The target is a RusA family crossover junction endodeoxyribonuclease from Novosphingobium umbonatum, a type of enzyme that cuts four-way DNA junctions. Its binding site was an extended stretch of strand near the N-terminus, with a helix close to one end.

Target sequence: MATTSKMKPQPAQPKVATTLTGTMTSKHEITFFLPFAPIPSPRPQARVIGKFASFYMPKAYMDWKRAVADYVYQQVQHTPSELLEAPVEVTAEYIVTPPKTTKLSFPKPDLDNYEKSLLDALSMATTIWKDDTQVHQMLSSKRWAAEGEETGMSVRLIFGR

Starting binder, a 63-residue minibinder: NLAKPYVIYEFEFKFSLGGKPYISLASVKIPESDPDYESKAQKEFDKAMADIQKIIDDYNANQ

Folding the sequences together gives this model.
Amino acid sequence: MATTSKMKPQPAQPKVATTLTGTMTSKHEITFFLPFAPIPSPRPQARVIGKFASFYMPKAYMDWKRAVADYVYQQVQHTPSELLEAPVEVTAEYIVTPPKTTKLSFPKPDLDNYEKSLLDALSMATTIWKDDTQVHQMLSSKRWAAEGEETGMSVRLIFGR
Amino acid sequence: NLAKPYVIYEFEFKFSLGGKPYISLASVKIPESDPDYESKAQKEFDKAMADIQKIIDDYNANQ
Repeated sequence: MATTSKMKPQPAQPKVATTLTGTMTSKHEITFFLPFAPIPSPRPQARVIGKFASFYMPKAYMDWKRAVADYVYQQVQHTPSELLEAPVEVTAEYIVTPPKTTKLSFPKPDLDNYEKSLLDALSMATTIWKDDTQVHQMLSSKRWAAEGEETGMSVRLIFGR
Repeated sequence: NLAKPYVIYEFEFKFSLGGKPYISLASVKIPESDPDYESKAQKEFDKAMADIQKIIDDYNANQ
């Protein structure tokens, strides 16, 4: 004698049908223009004074750096204190006056020397970041100024993430 | 010449249509000087999310 015991089909369980998730994150961005002809960072020069080697930079470069830093201090919004130690992404464009007789389609000085001079000047301002070691990403380009275009450095900073 | 600070809000939406995964990316940039920048960003996020939900619902209705 066969025992007929059948499992009833269980009703289909509703699936959790959440197929959409969204996230929102934020960053602090500041953009500004530095109306100073870009100057590539020069090589330091060494001198021997007695038993010591000393290193110095040309006066013209130091004057330029001070002028840029003073401009940044006075004209660019100071970074909020909670972001002064935040990671920073830098995007910069160096807009250079072409020499009258150049055949180049780009400024000759090395791009990384423009980067170094910009970071030096921003650090000297003291209001942008605590230390340029916070810069973990840099995107730079150099180009000739167009006819009538103001020469300078176009800067975009993103603080955090 | 004076810098104006902004907040950049980045939206990421992950969803599925017919079991296939999709990612939608959007961003909104609002001046920090706007006293309503947080609520404006939330409105844009909620609208984008609702728009994507409608896409999902329309897809499911047509299967």

All structures and binding outcomes here were computational predictions, and none was measured.

The binder's first strand ran antiparallel to the target strand, hydrogen-bonding to its backbone from target Thr21 to Glu29. Side chains from that strand and from the binder's helix covered target Leu20 and Met24. Each design made one or more swaps in the template, meaning the best binder so far, and was compared with it.

## Design 1: Lys14Gln

Binder Lys14, in the first strand, shared a backbone hydrogen bond with target Thr21. Replacing it with glutamine decreased predicted affinity. The bond survived, and the contacts shifted only at the binder's distant N-terminal end. Losing the positive charge may have mattered, although no salt bridge pointed to that.

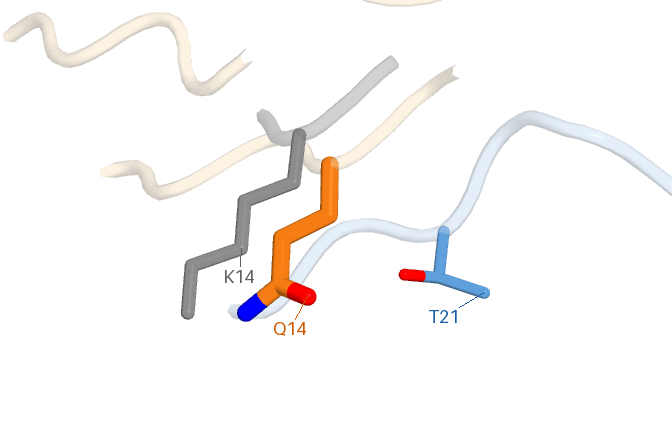
Lys14Gln beside target Thr21, with the old side chain in gray, the new one in orange and target residues in blue. Throughout, dashed lines are the polar contacts of just the one model drawn; the text follows the consensus of the predictions, so the two can differ.

## Design 2: Glu10His + Ala41Val

Binder Glu10 paired with the backbone of target Thr25 and formed a salt bridge with target Lys27, while Ala41, in the helix, only grazed target Met24. The calculation strongly disfavored the pair and gave no reliable bound structure. Histidine could not supply the negative charge, but this design alone could not separate that loss from the added bulk of valine.

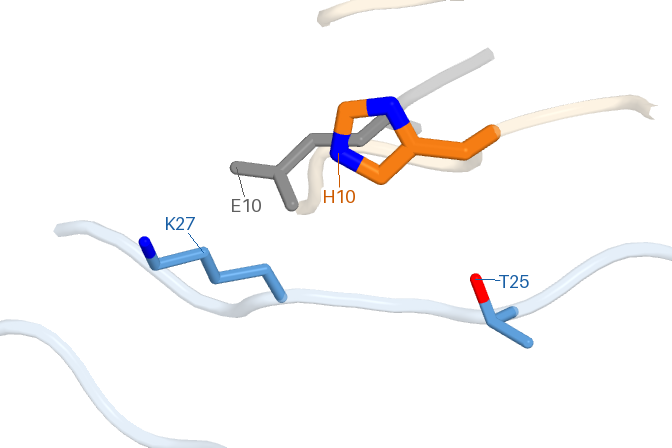
Glu10His near target Thr25 and Lys27.

## Design 3: Met49Gln

Met49, in the binder's helix, rested against target Leu20. Predicted affinity was essentially unchanged with glutamine, and the template stayed. The new side chain also lay against that leucine, probably because its similar length preserved the packing despite a polar tip.

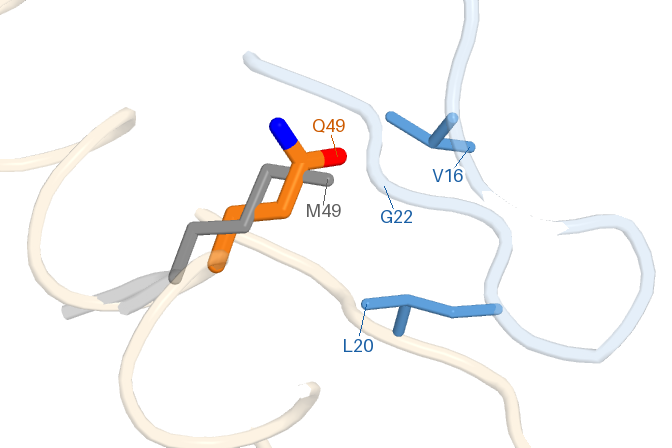
Met49Gln with target Val16, Leu20 and Gly22.

## Design 4: Phe15Met

Binder Phe15 met target Leu20 from the first strand. The calculation had no real preference between it and methionine. Met15 kept the contact, although neighboring binder Phe13 lost its own with that leucine. A flexible hydrophobic side chain apparently served about as well as the ring.

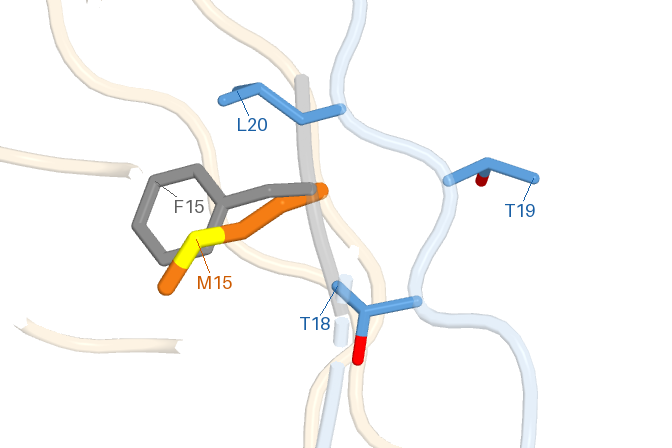
Phe15Met near target Thr18, Thr19 and Leu20, with the old binder superimposed on the new pose.

## Design 5: Glu10Thr

This swap changed only binder Glu10, the salt-bridge partner of target Lys27. Predicted affinity fell sharply, and the binder could no longer be placed with confidence. Threonine generally suits strands, so the likelier cause was the loss of a long, acidic side chain able to reach the lysine.

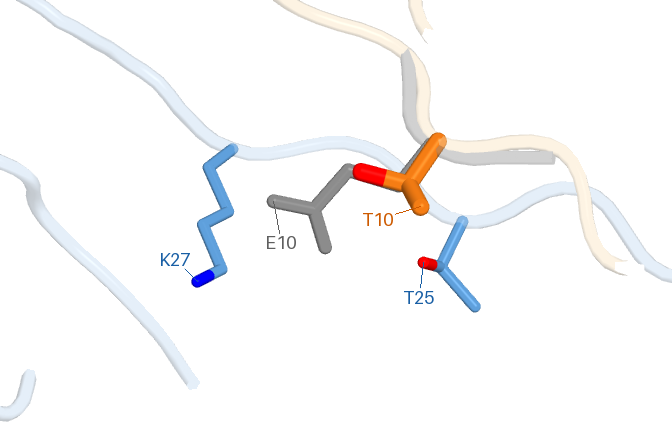
Glu10Thr near target Thr25 and Lys27, overlaid on the template's pose.

## Design 6: Ser16Thr

Binder Ser16, at the end of the first strand, made only glancing contact with target Thr19. Threonine increased predicted affinity, and this design became the template. Thr16 formed a backbone hydrogen bond with target Thr19, lengthening the strand pairing, while binder Ala3 lost contact with target Phe32. Branching at the beta carbon favors an extended backbone, which plausibly steadied the strand's end.

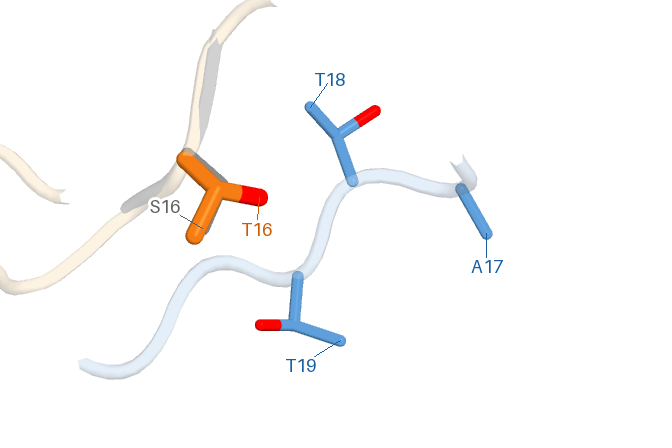
Ser16Thr with target Ala17, Thr18 and Thr19, the old binder superimposed on the new pose.

## Design 7: Gln42Lys

Gln42, in the binder's helix, brushed target Met24. With lysine there, predicted affinity stayed about level, and the swap was not kept. Lys42 had no consistent contact with the target, suggesting that the original touch had contributed little.

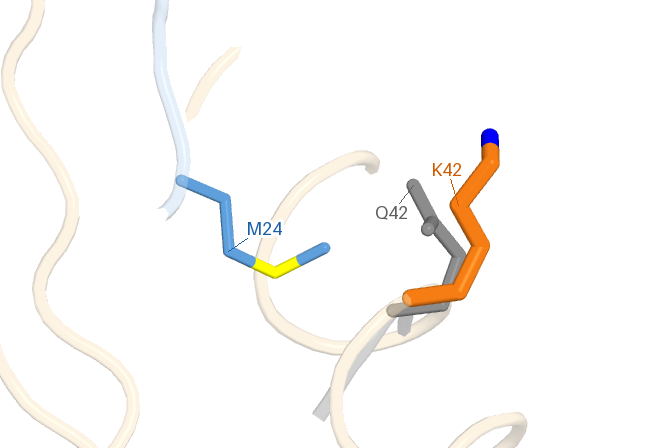
Gln42Lys near target Met24.

## Design 8: Glu10Ser

In the current template, binder Glu10 lay against target Lys27 as well as forming the salt bridge and the backbone bond to target Thr25. Serine was heavily disfavored by the calculation, leaving no dependable pose. Being unbranched, it argued against threonine's shape as the earlier problem. Both were short and uncharged.

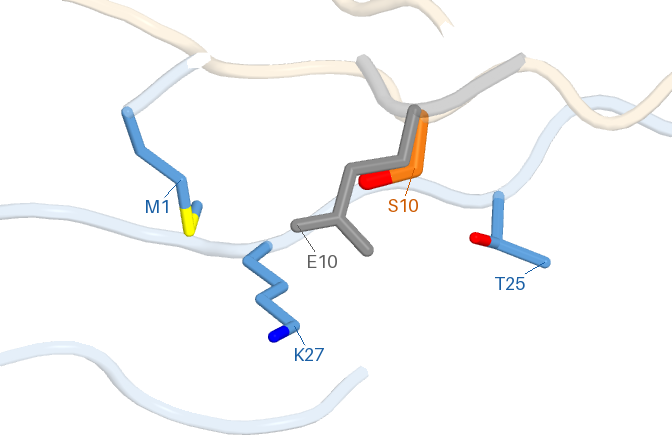
Glu10Ser with target Met1, Thr25 and Lys27, overlaid on the template's pose.

## Design 9: Leu25Lys

Leu25, in the binder's second strand, lightly touched target Thr4 and Ser5. Lysine made no appreciable difference to predicted affinity. It gained a backbone hydrogen bond with target Ser5, but this lay in the target's N-terminal tail, which may be too mobile to offer much support.

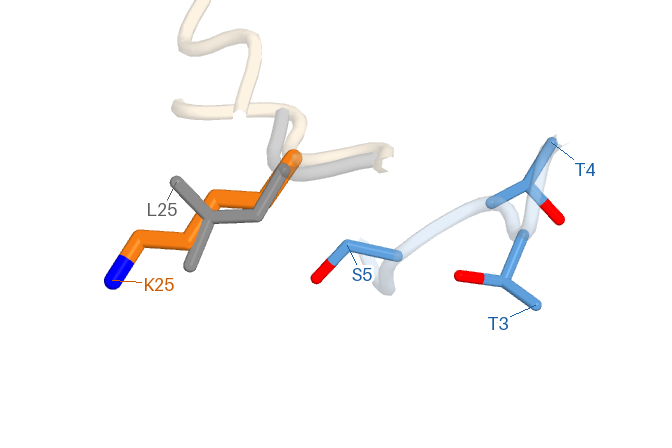
Leu25Lys alongside target Thr3, Thr4 and Ser5.

## Design 10: Lys14Tyr

An aromatic ring replaced binder Lys14, whose backbone paired with target Thr21. Predicted affinity decreased. Tyr14 retained the pairing and leaned on target Gln10, and binder Val28 picked up target Thr3, yet these contacts with the tail did not compensate. Glutamine and tyrosine both removed a positive charge, a possible common cause that the contacts could not confirm.

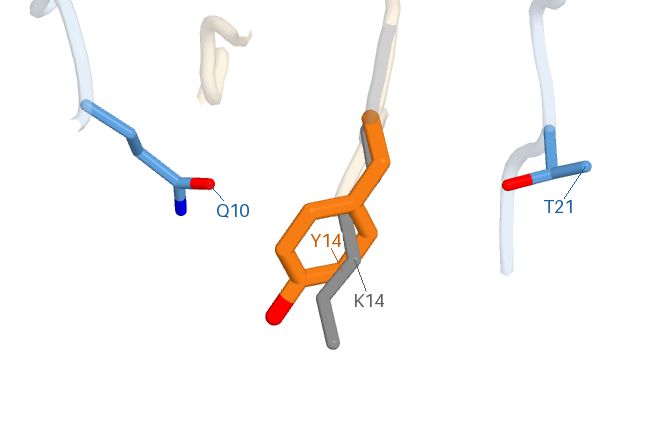
Lys14Tyr with target Gln10 and Thr21.

## Design 11: Leu2Ala

Leu2, in the binder's N-terminal loop, had only marginal contact with target Thr31 and Gln75 in this template. Trimming it to alanine was neutral in the calculation and was not carried forward. Ala2 settled against Tyr71 and Gln75 of the target's helix, so a large side chain seemed unnecessary here.

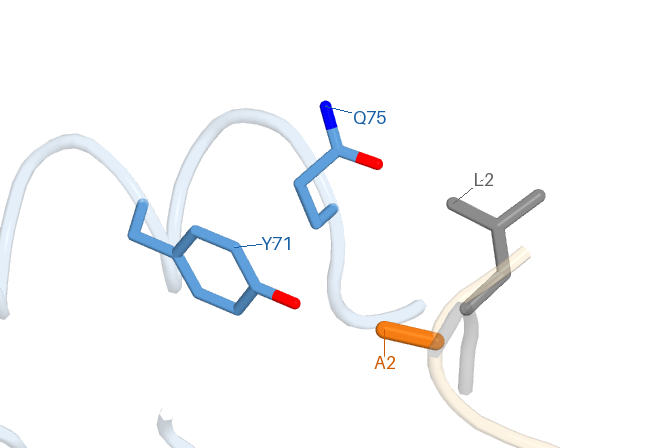
Leu2Ala beside target Tyr71 and Gln75.

## Design 12: Phe11Asp

Binder Phe11, midway along the first strand, lay against target Met24. Aspartate caused a large decrease in predicted affinity, and no trustworthy complex emerged. The swap probably stripped the methionine of a hydrophobic partner while putting a charge in nonpolar surroundings. Aspartate is also a poor strand former.

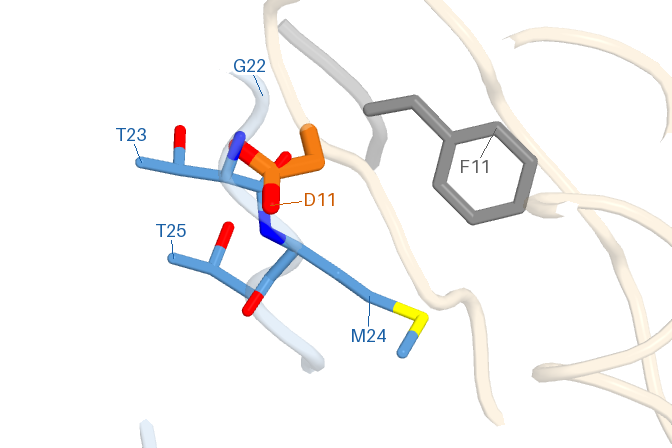
Phe11Asp near target Gly22, Thr23, Met24 and Thr25, overlaid on the template's pose.

## Design 13: Lys4Glu + Pro5Lys

At the start of the binder's first strand, Lys4 bonded to the backbone of target Thr31 and Pro5 touched target Gln77. The calculation favored the pair, which entered the template.

Glu4 kept the backbone bond, and Lys5 lay against target Ile30. Binder Asn1 and Ala3 gained hydrogen bonds involving the backbone with target Gln75, while binder Glu10 lost its packing on target Lys27 but kept the salt bridge. Removing proline may have let the strand's end fit better, though neither swap was tested alone.

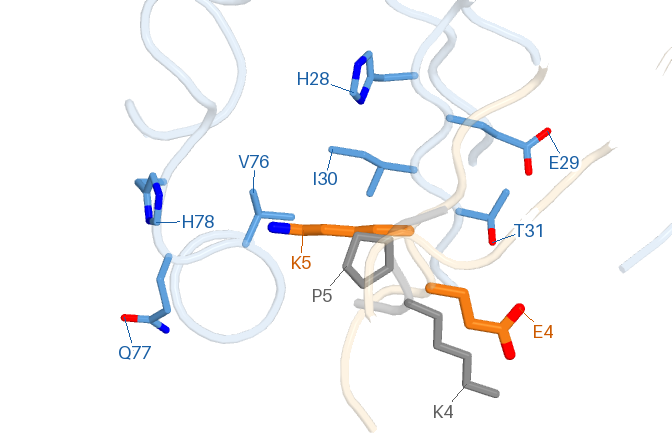
Pro5Lys and Lys4Glu with target His28 through Thr31 and Val76 through His78.

## Design 14: Ile8Tyr + Phe45Leu

Binder Ile8 paired with the backbone of target Lys27 and rested on target Glu29. Phe45, in the binder's helix, covered target Gly22, Thr23 and Met24. Together the swaps lowered predicted affinity steeply, leaving the pose uncertain. Tyrosine could have crowded the strand, or leucine could have left a gap, and this design could not distinguish the two.

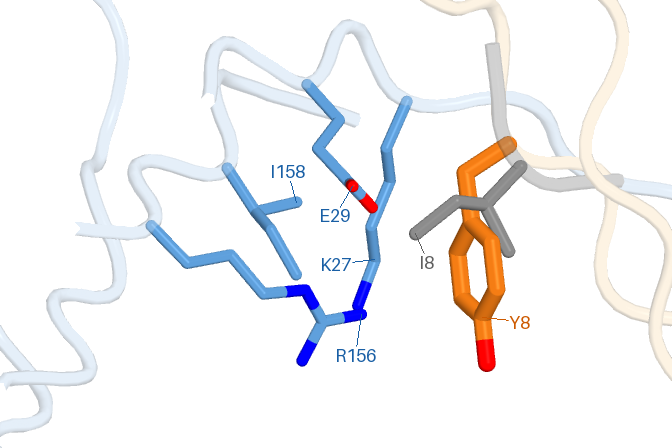
Ile8Tyr among target Lys27, Glu29, Arg156 and Ile158.

## Design 15: Phe45Leu

Here leucine alone replaced binder Phe45, over target Gly22 to Met24. Predicted affinity hardly moved, so the template stood. Leu45 only skimmed target Met24, and binder Phe13 lost target Leu20, but binder Met49 reached target Thr21 and Gly22, perhaps making up the difference. This implicated Ile8Tyr in the previous result, either alone or through the combination.

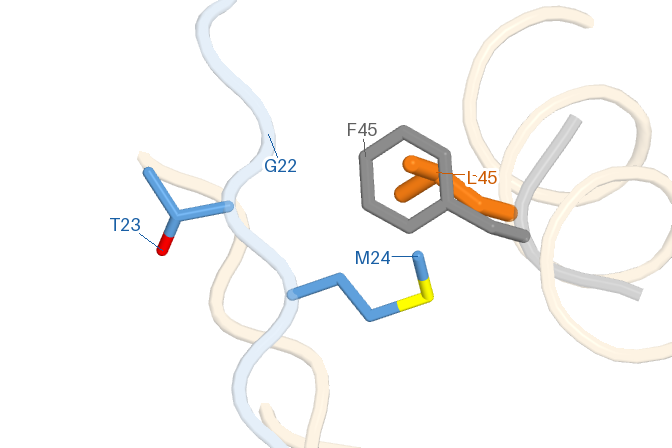
Phe45Leu over target Gly22, Thr23 and Met24.

## Design 16: Lys5Pro + Glu12Leu + Phe13Asp

Along the binder's first strand, Lys5 touched target Ile30, Glu12 paired with the backbone of target Thr23, and Phe13 lay on target Leu20 and Gly22. The calculation strongly disfavored the trio and found no convincing pose. Earlier templates had docked with proline at position 5, so that reversion seemed insufficient to explain it. Aspartate on a hydrophobic patch was a plausible cause, but was not isolated.

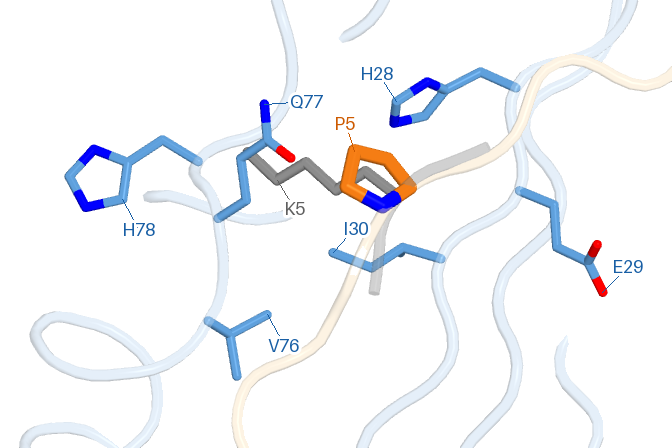
Lys5Pro with target His28 through Ile30 and Val76 through His78.

## Design 17: Ile8Lys + Phe15His + Pro21Tyr

Binder Ile8 sat against target Glu29 and paired with target Lys27, binder Phe15 touched target Leu20, and Pro21, in the second strand, had no lasting target contact. Predicted affinity dropped greatly. Lys8 kept the backbone bond but lost the packing, His15 still met the leucine, and Tyr21 stayed clear of the target. Lysine may have been repelled by target Lys27 and Arg156, or the more polar histidine may have suited Leu20 poorly; the swaps could not be separated.

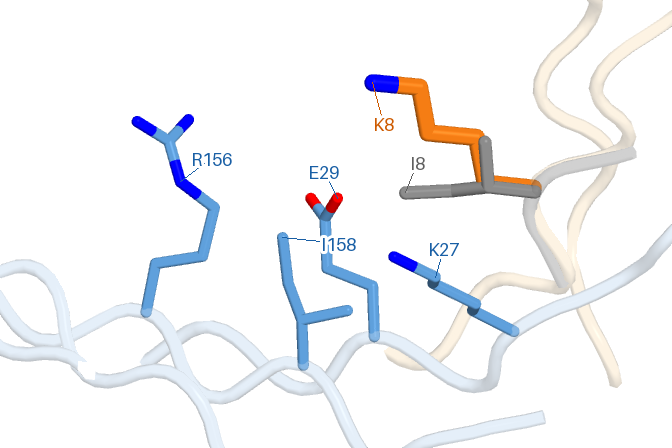
Ile8Lys among target Lys27, Glu29, Arg156 and Ile158.

## Design 18: Glu10Val + Tyr22Glu + Gln42Leu

Binder Glu10 held the salt bridge to target Lys27, Tyr22 in the second strand had no regular target contact, and helical Gln42 just reached target Met24. This combination was sharply disfavored by the calculation, with no secure placement of the binder. Losing the acid fitted every earlier result at position 10, although the other swaps may have added to the decline.

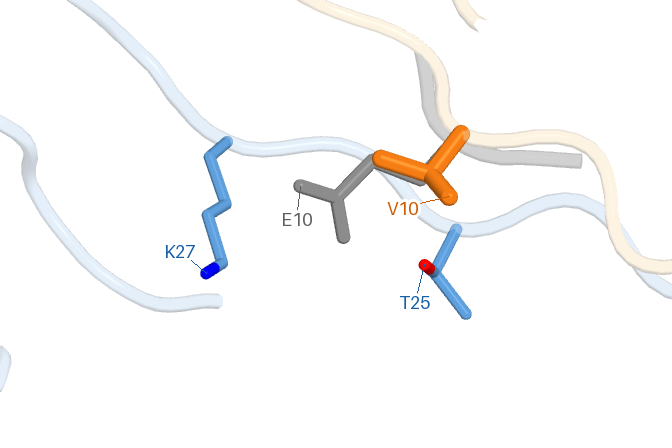
Glu10Val near target Thr25 and Lys27, overlaid on the template's pose.

## Design 19: Leu2Pro + Ser39Glu + Lys47Glu

Binder Leu2 now made a hydrogen bond involving the backbone with target Gln75, whereas Ser39 and Lys47, in the binder's helix, had no persistent target contacts. Predicted affinity increased, and all three swaps were kept.

Pro2 only grazed target Thr31, and the binder's N-terminus let go of target Gln75. Instead, binder Ala3 lay against target Ile30, and binder Lys5 touched and hydrogen-bonded to target Gln77. Neither glutamate engaged the target. The rearranged loop or the more negative overall charge may have helped, but no single swap could be credited.

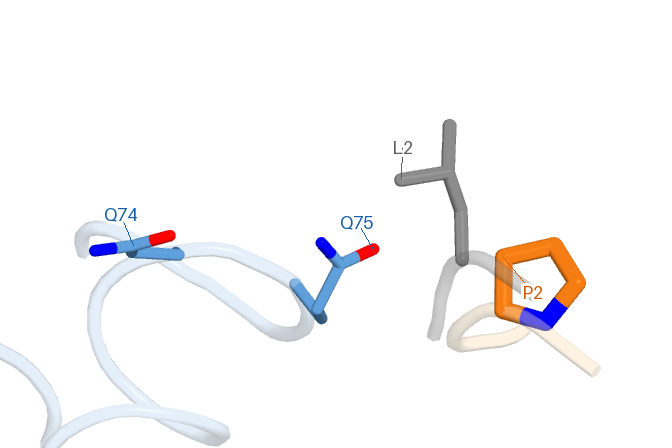
Leu2Pro near target Gln74 and Gln75.

## The final binder and what the target favored

Design 19 was the best overall, carrying Leu2Pro + Lys4Glu + Pro5Lys + Ser16Thr + Ser39Glu + Lys47Glu. Its modelled interface was confident, and its predicted affinity was far above that of the start.

Final binder: NPAEKYVIYEFEFKFTLGGKPYISLASVKIPESDPDYEEKAQKEFDEAMADIQKIIDDYNANQ

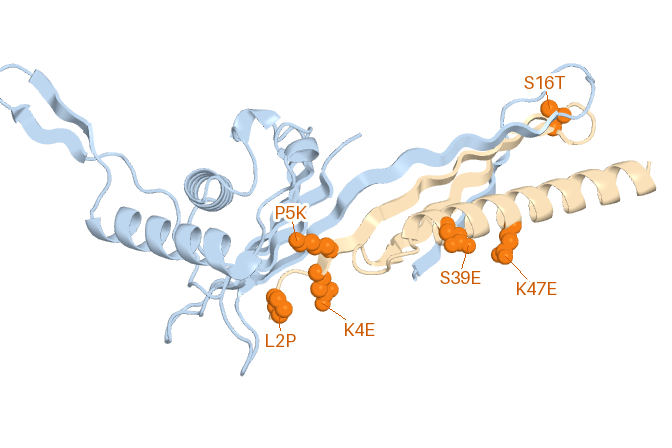
The final complex, with the target in pale blue, the binder in pale orange and side chains that differ from the start as orange spheres.

The predictions favored a long binder strand paired with target Thr19 through Thr31, with strand-friendly threonine at binder position 16. They consistently preferred glutamate at position 10, facing target Lys27, and lysine over glutamine or tyrosine at position 14. Isoleucine remained the best-supported choice at position 8, though its replacements appeared only in combinations. At the strand's start, binder Ala3 and Lys5 fitted against target Ile30, Val76 and Gln77.

Hydrophobic cover was the other main feature, with binder Tyr9, Phe11 and Phe45 over target Met24, and binder Phe13, Phe15, Met49, Ile52 and Ile56 around target Leu20. Met15, Leu45 and Gln49 were each tolerated without predicted gain, as were new contacts with the target's tail at position 25. The calculations argued most clearly against removing the acid at binder position 10 or putting aspartate at position 11, and more tentatively against aspartate at position 13.